# Tuning a minibinder against a PilZ domain-containing protein

The target is a PilZ domain-containing protein from Skermanella, or possibly one domain of it: MPTETRQLVFTDDEVTAALAAHNRMSQSRLFVGRIVSCRVRPGDDPAVDLTLRHETTGGTYQLAFGADVVGPALIRYCLEINIPLPRRGRKGFLTVQGRIAMTVTLEPHADPVC

The starting design is a 77-residue minibinder: SIVKEIIELLKKNGFSDIEFQKIGSFYEIWAEDDKDGEDWLFLLIKKDDKWTSYAWDGSKLKGQLTLEEIKEMIKNR

Backbone model:
Amino acid sequence: MPTETRQLVFTDDEVTAALAAHNRMSQSRLFVGRIVSCRVRPGDDPAVDLTLRHETTGGTYQLAFGADVVGPALIRYCLEINIPLPRRGRKGFLTVQGRIAMTVTLEPHADPVC
Amino acid sequence: SIVKEIIELLKKNGFSDIEFQKIGSFYEIWAEDDKDGEDWLFLLIKKDDKWTSYAWDGSKLKGQLTLEEIKEMIKNR
């Protein structure tokens, strides 16, 4: 049986929307204000640099978020928009041409765990 | 380990078909609630010797939770 690999490539707008929604849904706010820009860092962990604007002052500031925020935000995004995420399948992240992608690999010979 | 502890707690409290994996810097645990057949999803993140957790019942986010809150939710579902 062949191995099946699915790759979900997220646009910068999708990453921005995922982070904004994740911030809104978190008990403790991760940042304040509106995301003005989102820059994806190269690498195998999903990481971004955000430029944010305060709604009251109009001033801008920058925050960086690593995989511990971006990964869960993207998984939540997939669940929110009903992109199927197989519970069986090795998931990972990488960068494809400057964009974050989530990989899901289904192994044809996986045994029951436990 | 904390992941194994959560898995064992799930087994004791009416969850089955439990899968887990490490995704880069965080862990993913899926479990099926025997009560209604709904999948629950847990994401466990360790950073600077502290754990941050998220839980979903189906597609409904239960929140950003501490490990103790996760354990109580499992016990009291």

The site on the target has a nonpolar helical patch, formed by Gly71, Pro72, Ile75 and Leu79, with Asp68 and Arg76 alongside. It also takes in a basic stretch (Arg87, Arg88, Arg90 and Lys91) leading to Phe93, and the segment from His22 to Ser28. The binder meets this surface mainly with its strands and loops. Every structure and binding effect described here is computed, not measured.

Each candidate mutates the working design, meaning the best so far, which at first is the starting sequence.

## Candidate 1: D17E

How does D17E alter the way the binder recognises the target? Predicted recognition is essentially unchanged, and Asp17 stays.

From a binder loop, Asp17 forms salt bridges with target Arg87 and Arg88. The longer glutamate keeps the bridge to Arg88 and a backbone hydrogen bond to Arg87, but gives up the bridge to Arg87. Keeping a negative charge near this basic stretch may be enough.

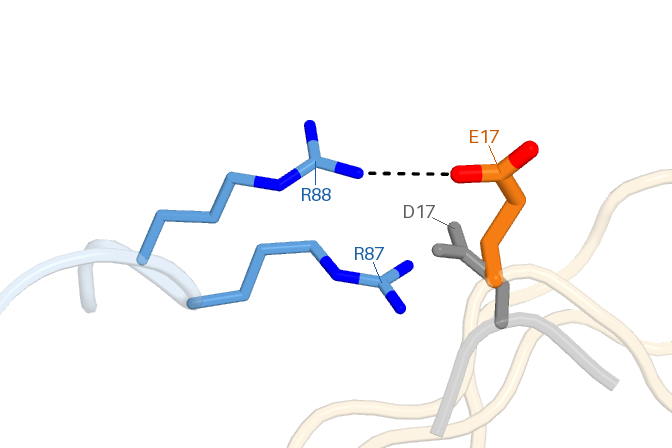
D17E beside target Arg87 and Arg88, with the old side chain gray, the new one orange and target residues blue. Dashes in these pictures mark polar contacts in a single prediction; only those that persist from model to model count as bonds in the text.

## Candidate 2: Q21N

Is Q21N expected to enhance affinity or reduce it? It is expected to reduce it, so we keep Gln21.

On the binder's first strand, Gln21 hydrogen-bonds to the backbone of target Gly89 and Lys91 and rests against Arg90 and Lys91. Asparagine only grazes this stretch. It offers the same amide on a side chain one carbon shorter, so the likely problem is reach.

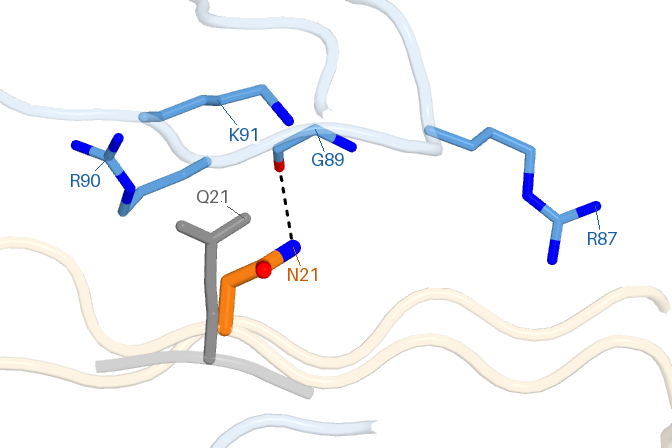
Q21N with target Arg87, Gly89, Arg90 and Lys91.

## Candidate 3: L43E

In which direction does L43E push predicted binding? Downward, and the mutation is dropped.

Leu43, on the binder's third strand, covers target Pro72 and Ile75. Glutamate still touches both, but burying a carboxylate against nonpolar side chains probably costs it favorable interactions with water. New hydrogen bonds elsewhere, from binder Ser25 and Tyr54, do not make up the loss.

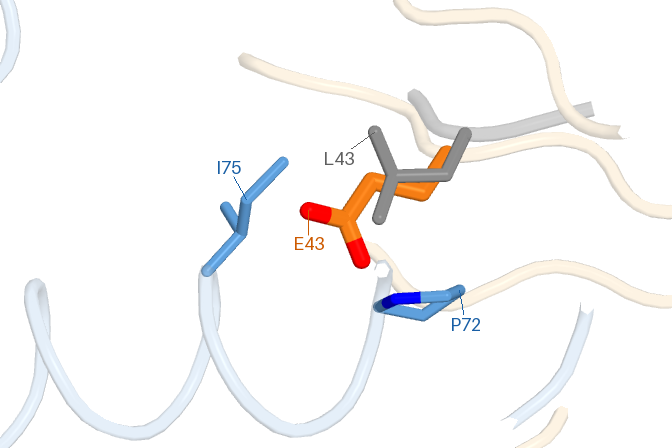
L43E with target Pro72 and Ile75.

## Candidate 4: S25V and F26L

Do S25V and F26L together leave the binder gripping better or worse than the working design? Neither: modelled binding is about equal, and the pair is not adopted.

In a binder loop, Val25 settles against target Ala67 and Asp68, which serine hardly reaches. Next door on the second strand, Leu26 keeps phenylalanine's contacts with target Gly71 and Pro72 but loses Ile75 and Phe93. A gain and a loss may be cancelling.

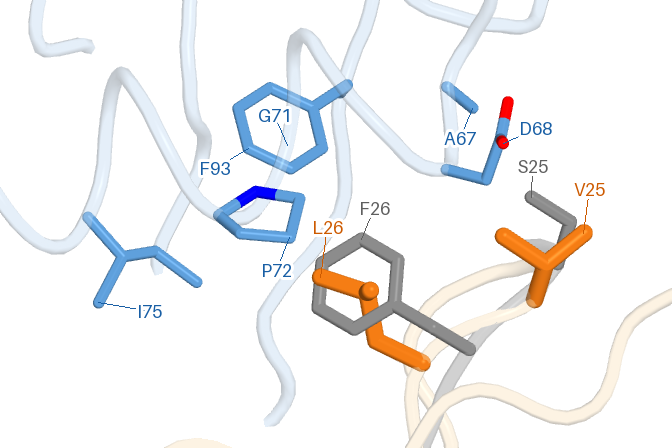
S25V and F26L with target Ala67, Asp68, Gly71, Pro72, Ile75 and Phe93.

## Candidate 5: S25A

What does S25A do to recognition of the target? In the prediction it stays much the same, so Ser25 remains.

Alanine at this binder position sits more snugly against target Ala67 and Asp68 than serine does. That little extra packing seems to be worth almost nothing by itself.

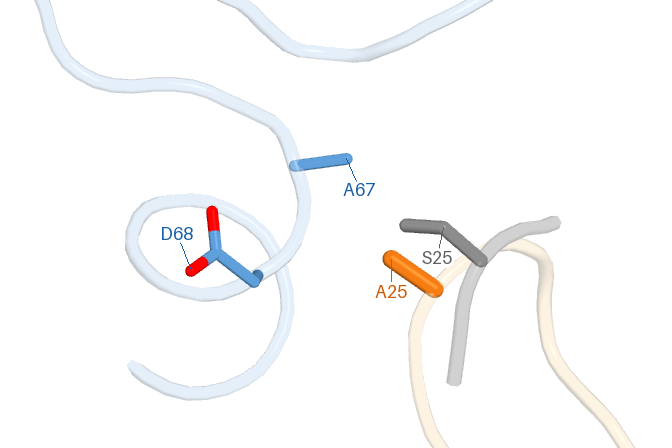
S25A beside target Ala67 and Asp68.

## Candidate 6: I23E

Should we expect I23E to raise affinity or lower it? The expectation is lower affinity, and Ile23 is retained.

Ile23, on the binder's first strand, lies against target Lys91 and Phe93. Glutamate leaves Phe93 and forms a salt bridge with target Arg90, while binder Gln21 loses its hydrogen bonds to the target backbone. The new charge pair apparently cannot repay the packing and hydrogen bonding it displaces.

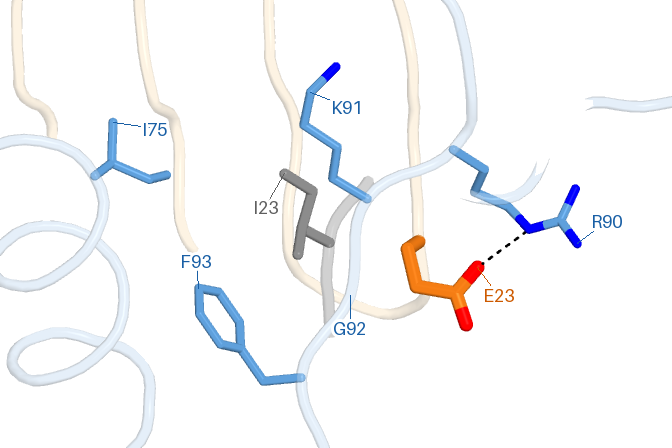
I23E with target Ile75, Arg90, Lys91 and Phe93.

## Candidate 7: E32F and Y54I

Which way do E32F and Y54I move binding? Nowhere: computed binding stays about level, and neither is carried forward.

Binder position 32, on the second strand, only brushes target Arg87 with either side chain. On the fourth strand, Ile54 loses tyrosine's hydrogen bond to target His22 but still lies against His22 and Pro72. In this design, that packing may be sufficient, although the paired mutation leaves some doubt.

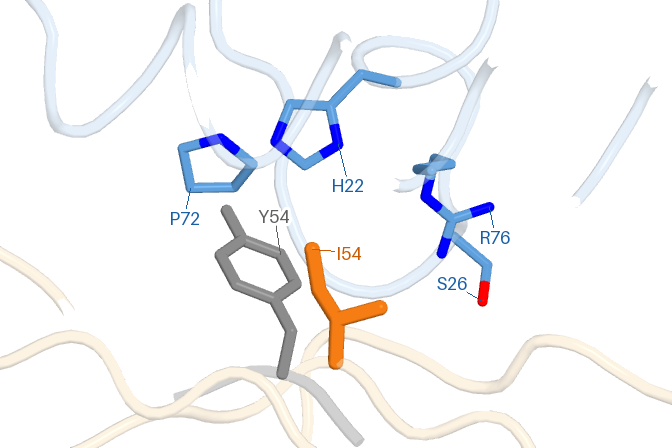
Y54I with target His22, Ser26, Pro72 and Arg76.

## Candidate 8: F26Y and E32K

Can you tell whether F26Y with E32K binds better or worse than the working design? Worse, by prediction, so both are set aside.

Binder Tyr26 still covers target Gly71, Pro72 and Ile75 but loses Phe93, and binder Gln21 comes away from target Arg90. Binder Lys32 makes only glancing contact with target Arg87. A hydroxyl may suit the nonpolar patch poorly, or a positive charge may be unwelcome near arginine; this candidate cannot separate the two.

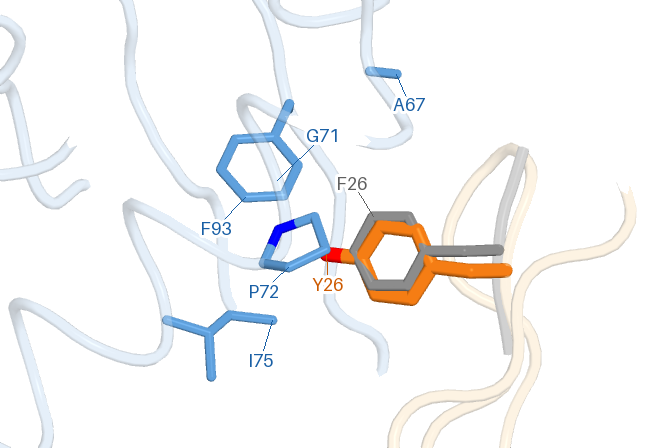
F26Y with target Gly71, Pro72, Ile75 and Phe93.

## Candidate 9: F26L

How does F26L alone affect recognition? Predicted recognition worsens, and Phe26 stays.

Binder Leu26 holds only target Pro72, giving up Gly71, Ile75 and Phe93. Binder Gln21 and Gln64 also lose hydrogen bonds, to target Lys91 and Gln27 respectively. Leucine seems unable to span the surface that the ring covers, which suggests that Val25 compensates for it in candidate 4.

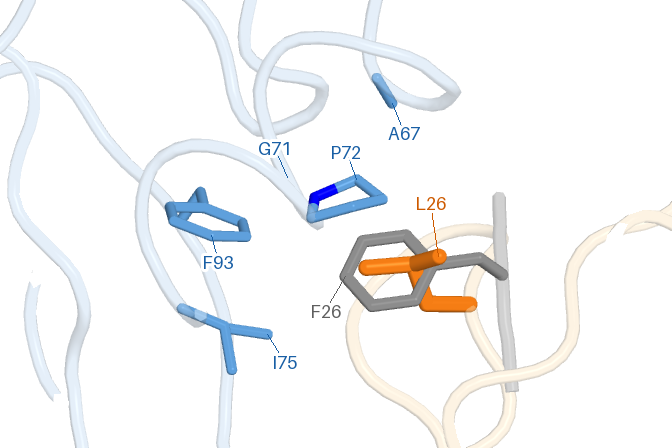
F26L with target Gly71, Pro72, Ile75 and Phe93.

## Candidate 10: A55G and G63P

Are A55G and G63P together expected to enhance or reduce affinity? They are expected to enhance it, and both enter the working design.

Neither original binder residue has a lasting contact with the target. Now the backbone of Gly55, on the fourth strand, hydrogen-bonds to target Arg76, and Pro63, in a loop, lightly touches target Met25. Binder Leu43 also reaches Arg76, and Tyr54 switches its hydrogen bond from target His22 to Ser26. In exchange, binder Phe26 loses target Phe93, and binder Lys47 loses its salt bridge to target Asp68.

Glycine frees a backbone while proline restrains it, so the pair may reseat this edge of the binder. Neither can take the credit alone.

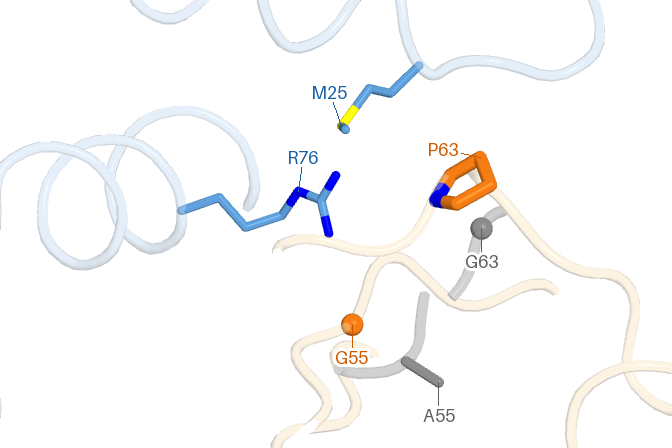
A55G and G63P with target Met25 and Arg76.

## Candidate 11: K62Y

In which direction does K62Y send computed binding? Upward, so Tyr62 joins Gly55 and Pro63 in the working design.

This binder loop residue hydrogen-bonds to target Arg76 through its backbone both before and after, so its own contacts do not explain the gain. Removing a positive charge near that arginine might help, as might the return of the salt bridge between binder Lys47 and target Asp68.

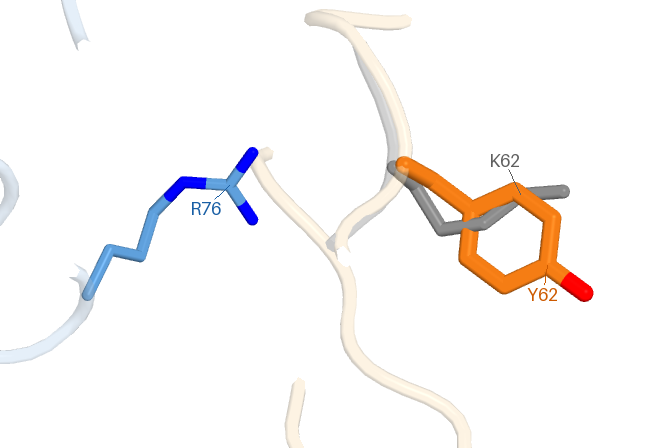
K62Y beside target Arg76.

## Candidate 12: F26A

Does F26A leave binding better or worse than in the working design? Far worse in the model, and it is discarded.

Binder Phe26 covers target Gly71, Pro72 and Ile75, whereas alanine scarcely reaches Pro72. Removing the ring probably leaves a hollow and lets the interface shift. Some contacts form elsewhere, but binder Leu43, Lys47 and Tyr54 lose their links to target Arg76, Asp68 and Ser26 respectively.

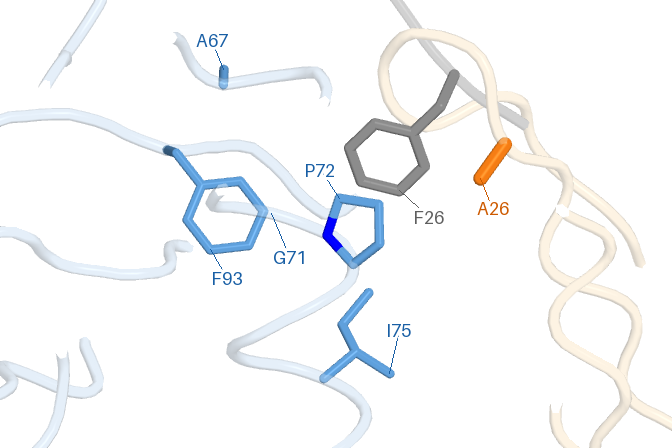
F26A with target Gly71, Pro72, Ile75 and Phe93.

## Candidate 13: I23F and Q64E

How do I23F and Q64E change recognition? It is predicted to worsen, and neither is kept.

Binder Phe23 meets target Lys91 and Phe93, as isoleucine does. In the binder's loop, Glu64 keeps most of glutamine's contacts with target Met25, Ser26 and Gln27, but loses the hydrogen bond from its own backbone to Gln27. Elsewhere, binder Glu32 gains a salt bridge to target Arg87, while binder Gln21 and Lys47 let go of target Gly89 and Asp68. We cannot assign blame from this pair alone.

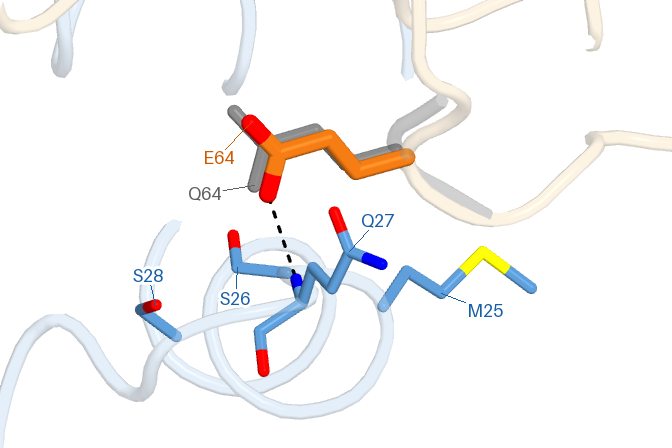
Q64E with target Met25, Ser26, Gln27 and Ser28.

## Candidate 14: I23F

Is I23F by itself expected to strengthen or weaken affinity? It is expected to weaken it greatly, so Ile23 stays.

Binder Phe23 again touches target Lys91 and Phe93. Yet binder Gln21 and Tyr54 lose hydrogen bonds to target Gly89 and Ser26, and binder Leu43 leaves target Arg76. The bulkier ring may lever the surfaces out of register. The milder loss in candidate 13 hints that Q64E offsets some damage, though it is never tried alone.

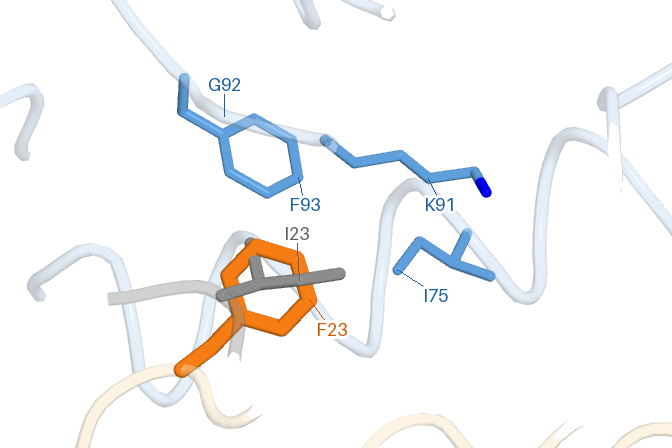
I23F with target Ile75, Lys91, Gly92 and Phe93.

## Candidate 15: Y54L

Which way does Y54L push predicted binding? Sharply downward, and Tyr54 is retained.

Binder Leu54 still rests against target His22 and Arg76 but has no hydroxyl to offer Ser26. Binder Leu43 and Gly55 also lose their hold on Arg76. Recall that isoleucine is tolerated here in candidate 7, alongside E32F and before the working design has the Ser26 bond. Tyrosine may matter more in the present arrangement, or the two aliphatic side chains may fit the strand differently.

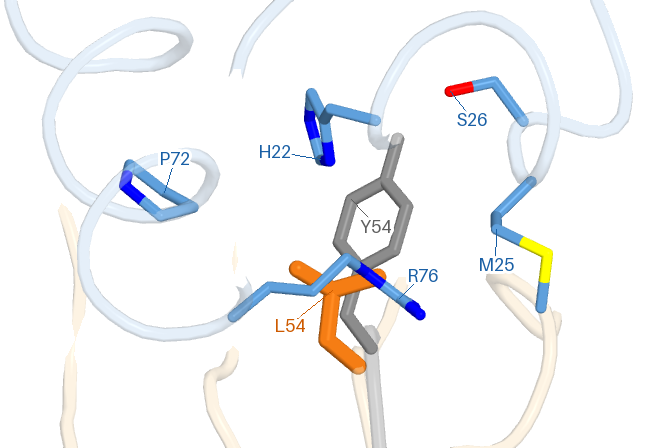
Y54L with target His22, Met25, Ser26, Pro72 and Arg76.

## Candidate 16: F26M and D39S

With F26M and D39S, is binding better or worse than in the working design? It is computed to be far worse, and both are dropped.

Binder Met26 keeps target Pro72 and Ile75 but loses Gly71. On the binder's third strand, Ser39 offers target Arg87 only a hydrogen bond in place of aspartate's salt bridge and packing. Binder Leu43 and Gly55 part from target Arg76, and binder Tyr54 loses its bond to target Ser26. The missing ring, the missing charge or both could be responsible.

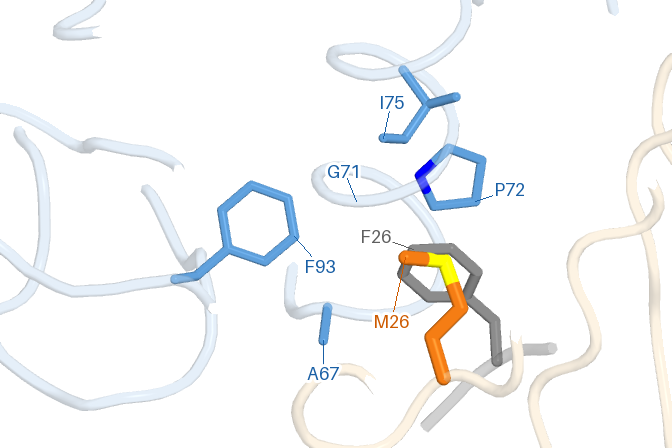
F26M with target Gly71, Pro72, Ile75 and Phe93.

## What this target wants from a binder

The best design overall is candidate 11: SIVKEIIELLKKNGFSDIEFQKIGSFYEIWAEDDKDGEDWLFLLIKKDDKWTSYGWDGSKLYPQLTLEEIKEMIKNR

It carries A55G, K62Y and G63P. It is predicted to bind far better than the starting design, and its interface is modelled with confidence.

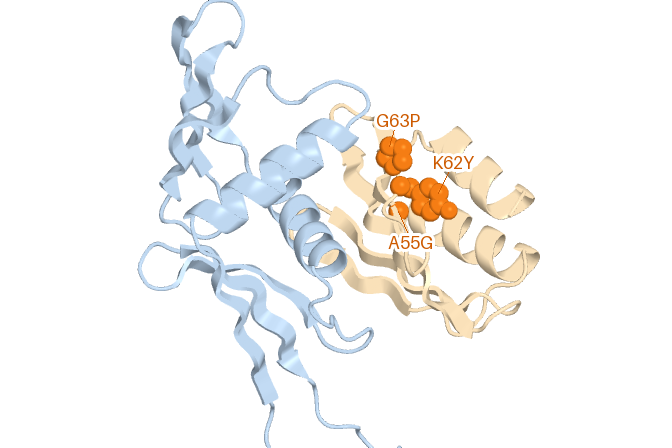
The final complex, with the target pale blue, the binder pale orange and the side chains that differ from the start as orange spheres.

Over the target's Gly71, Pro72 and Ile75, the predictions favor nonpolar cover from the binder: a phenylalanine ring at 26 and leucine at 43. Along the target's Gly89 to Phe93, they favor the reach of glutamine at 21 and a compact, branched isoleucine at 23. Binder Asp17 and Asp39 pair with target Arg87, and binder Glu28 with target Lys91, although no candidate isolates the value of those charges.

The predicted gains come near target Arg76 and Met25, from binder Gly55 and Pro63 together and then Tyr62. In that setting, the predictions also favor keeping binder Tyr54, whose hydroxyl reaches target Ser26.

They argue against shrinking binder position 26 without compensation, shortening 21, putting glutamate at 23 or 43, enlarging 23 to phenylalanine, and replacing Tyr54 with leucine.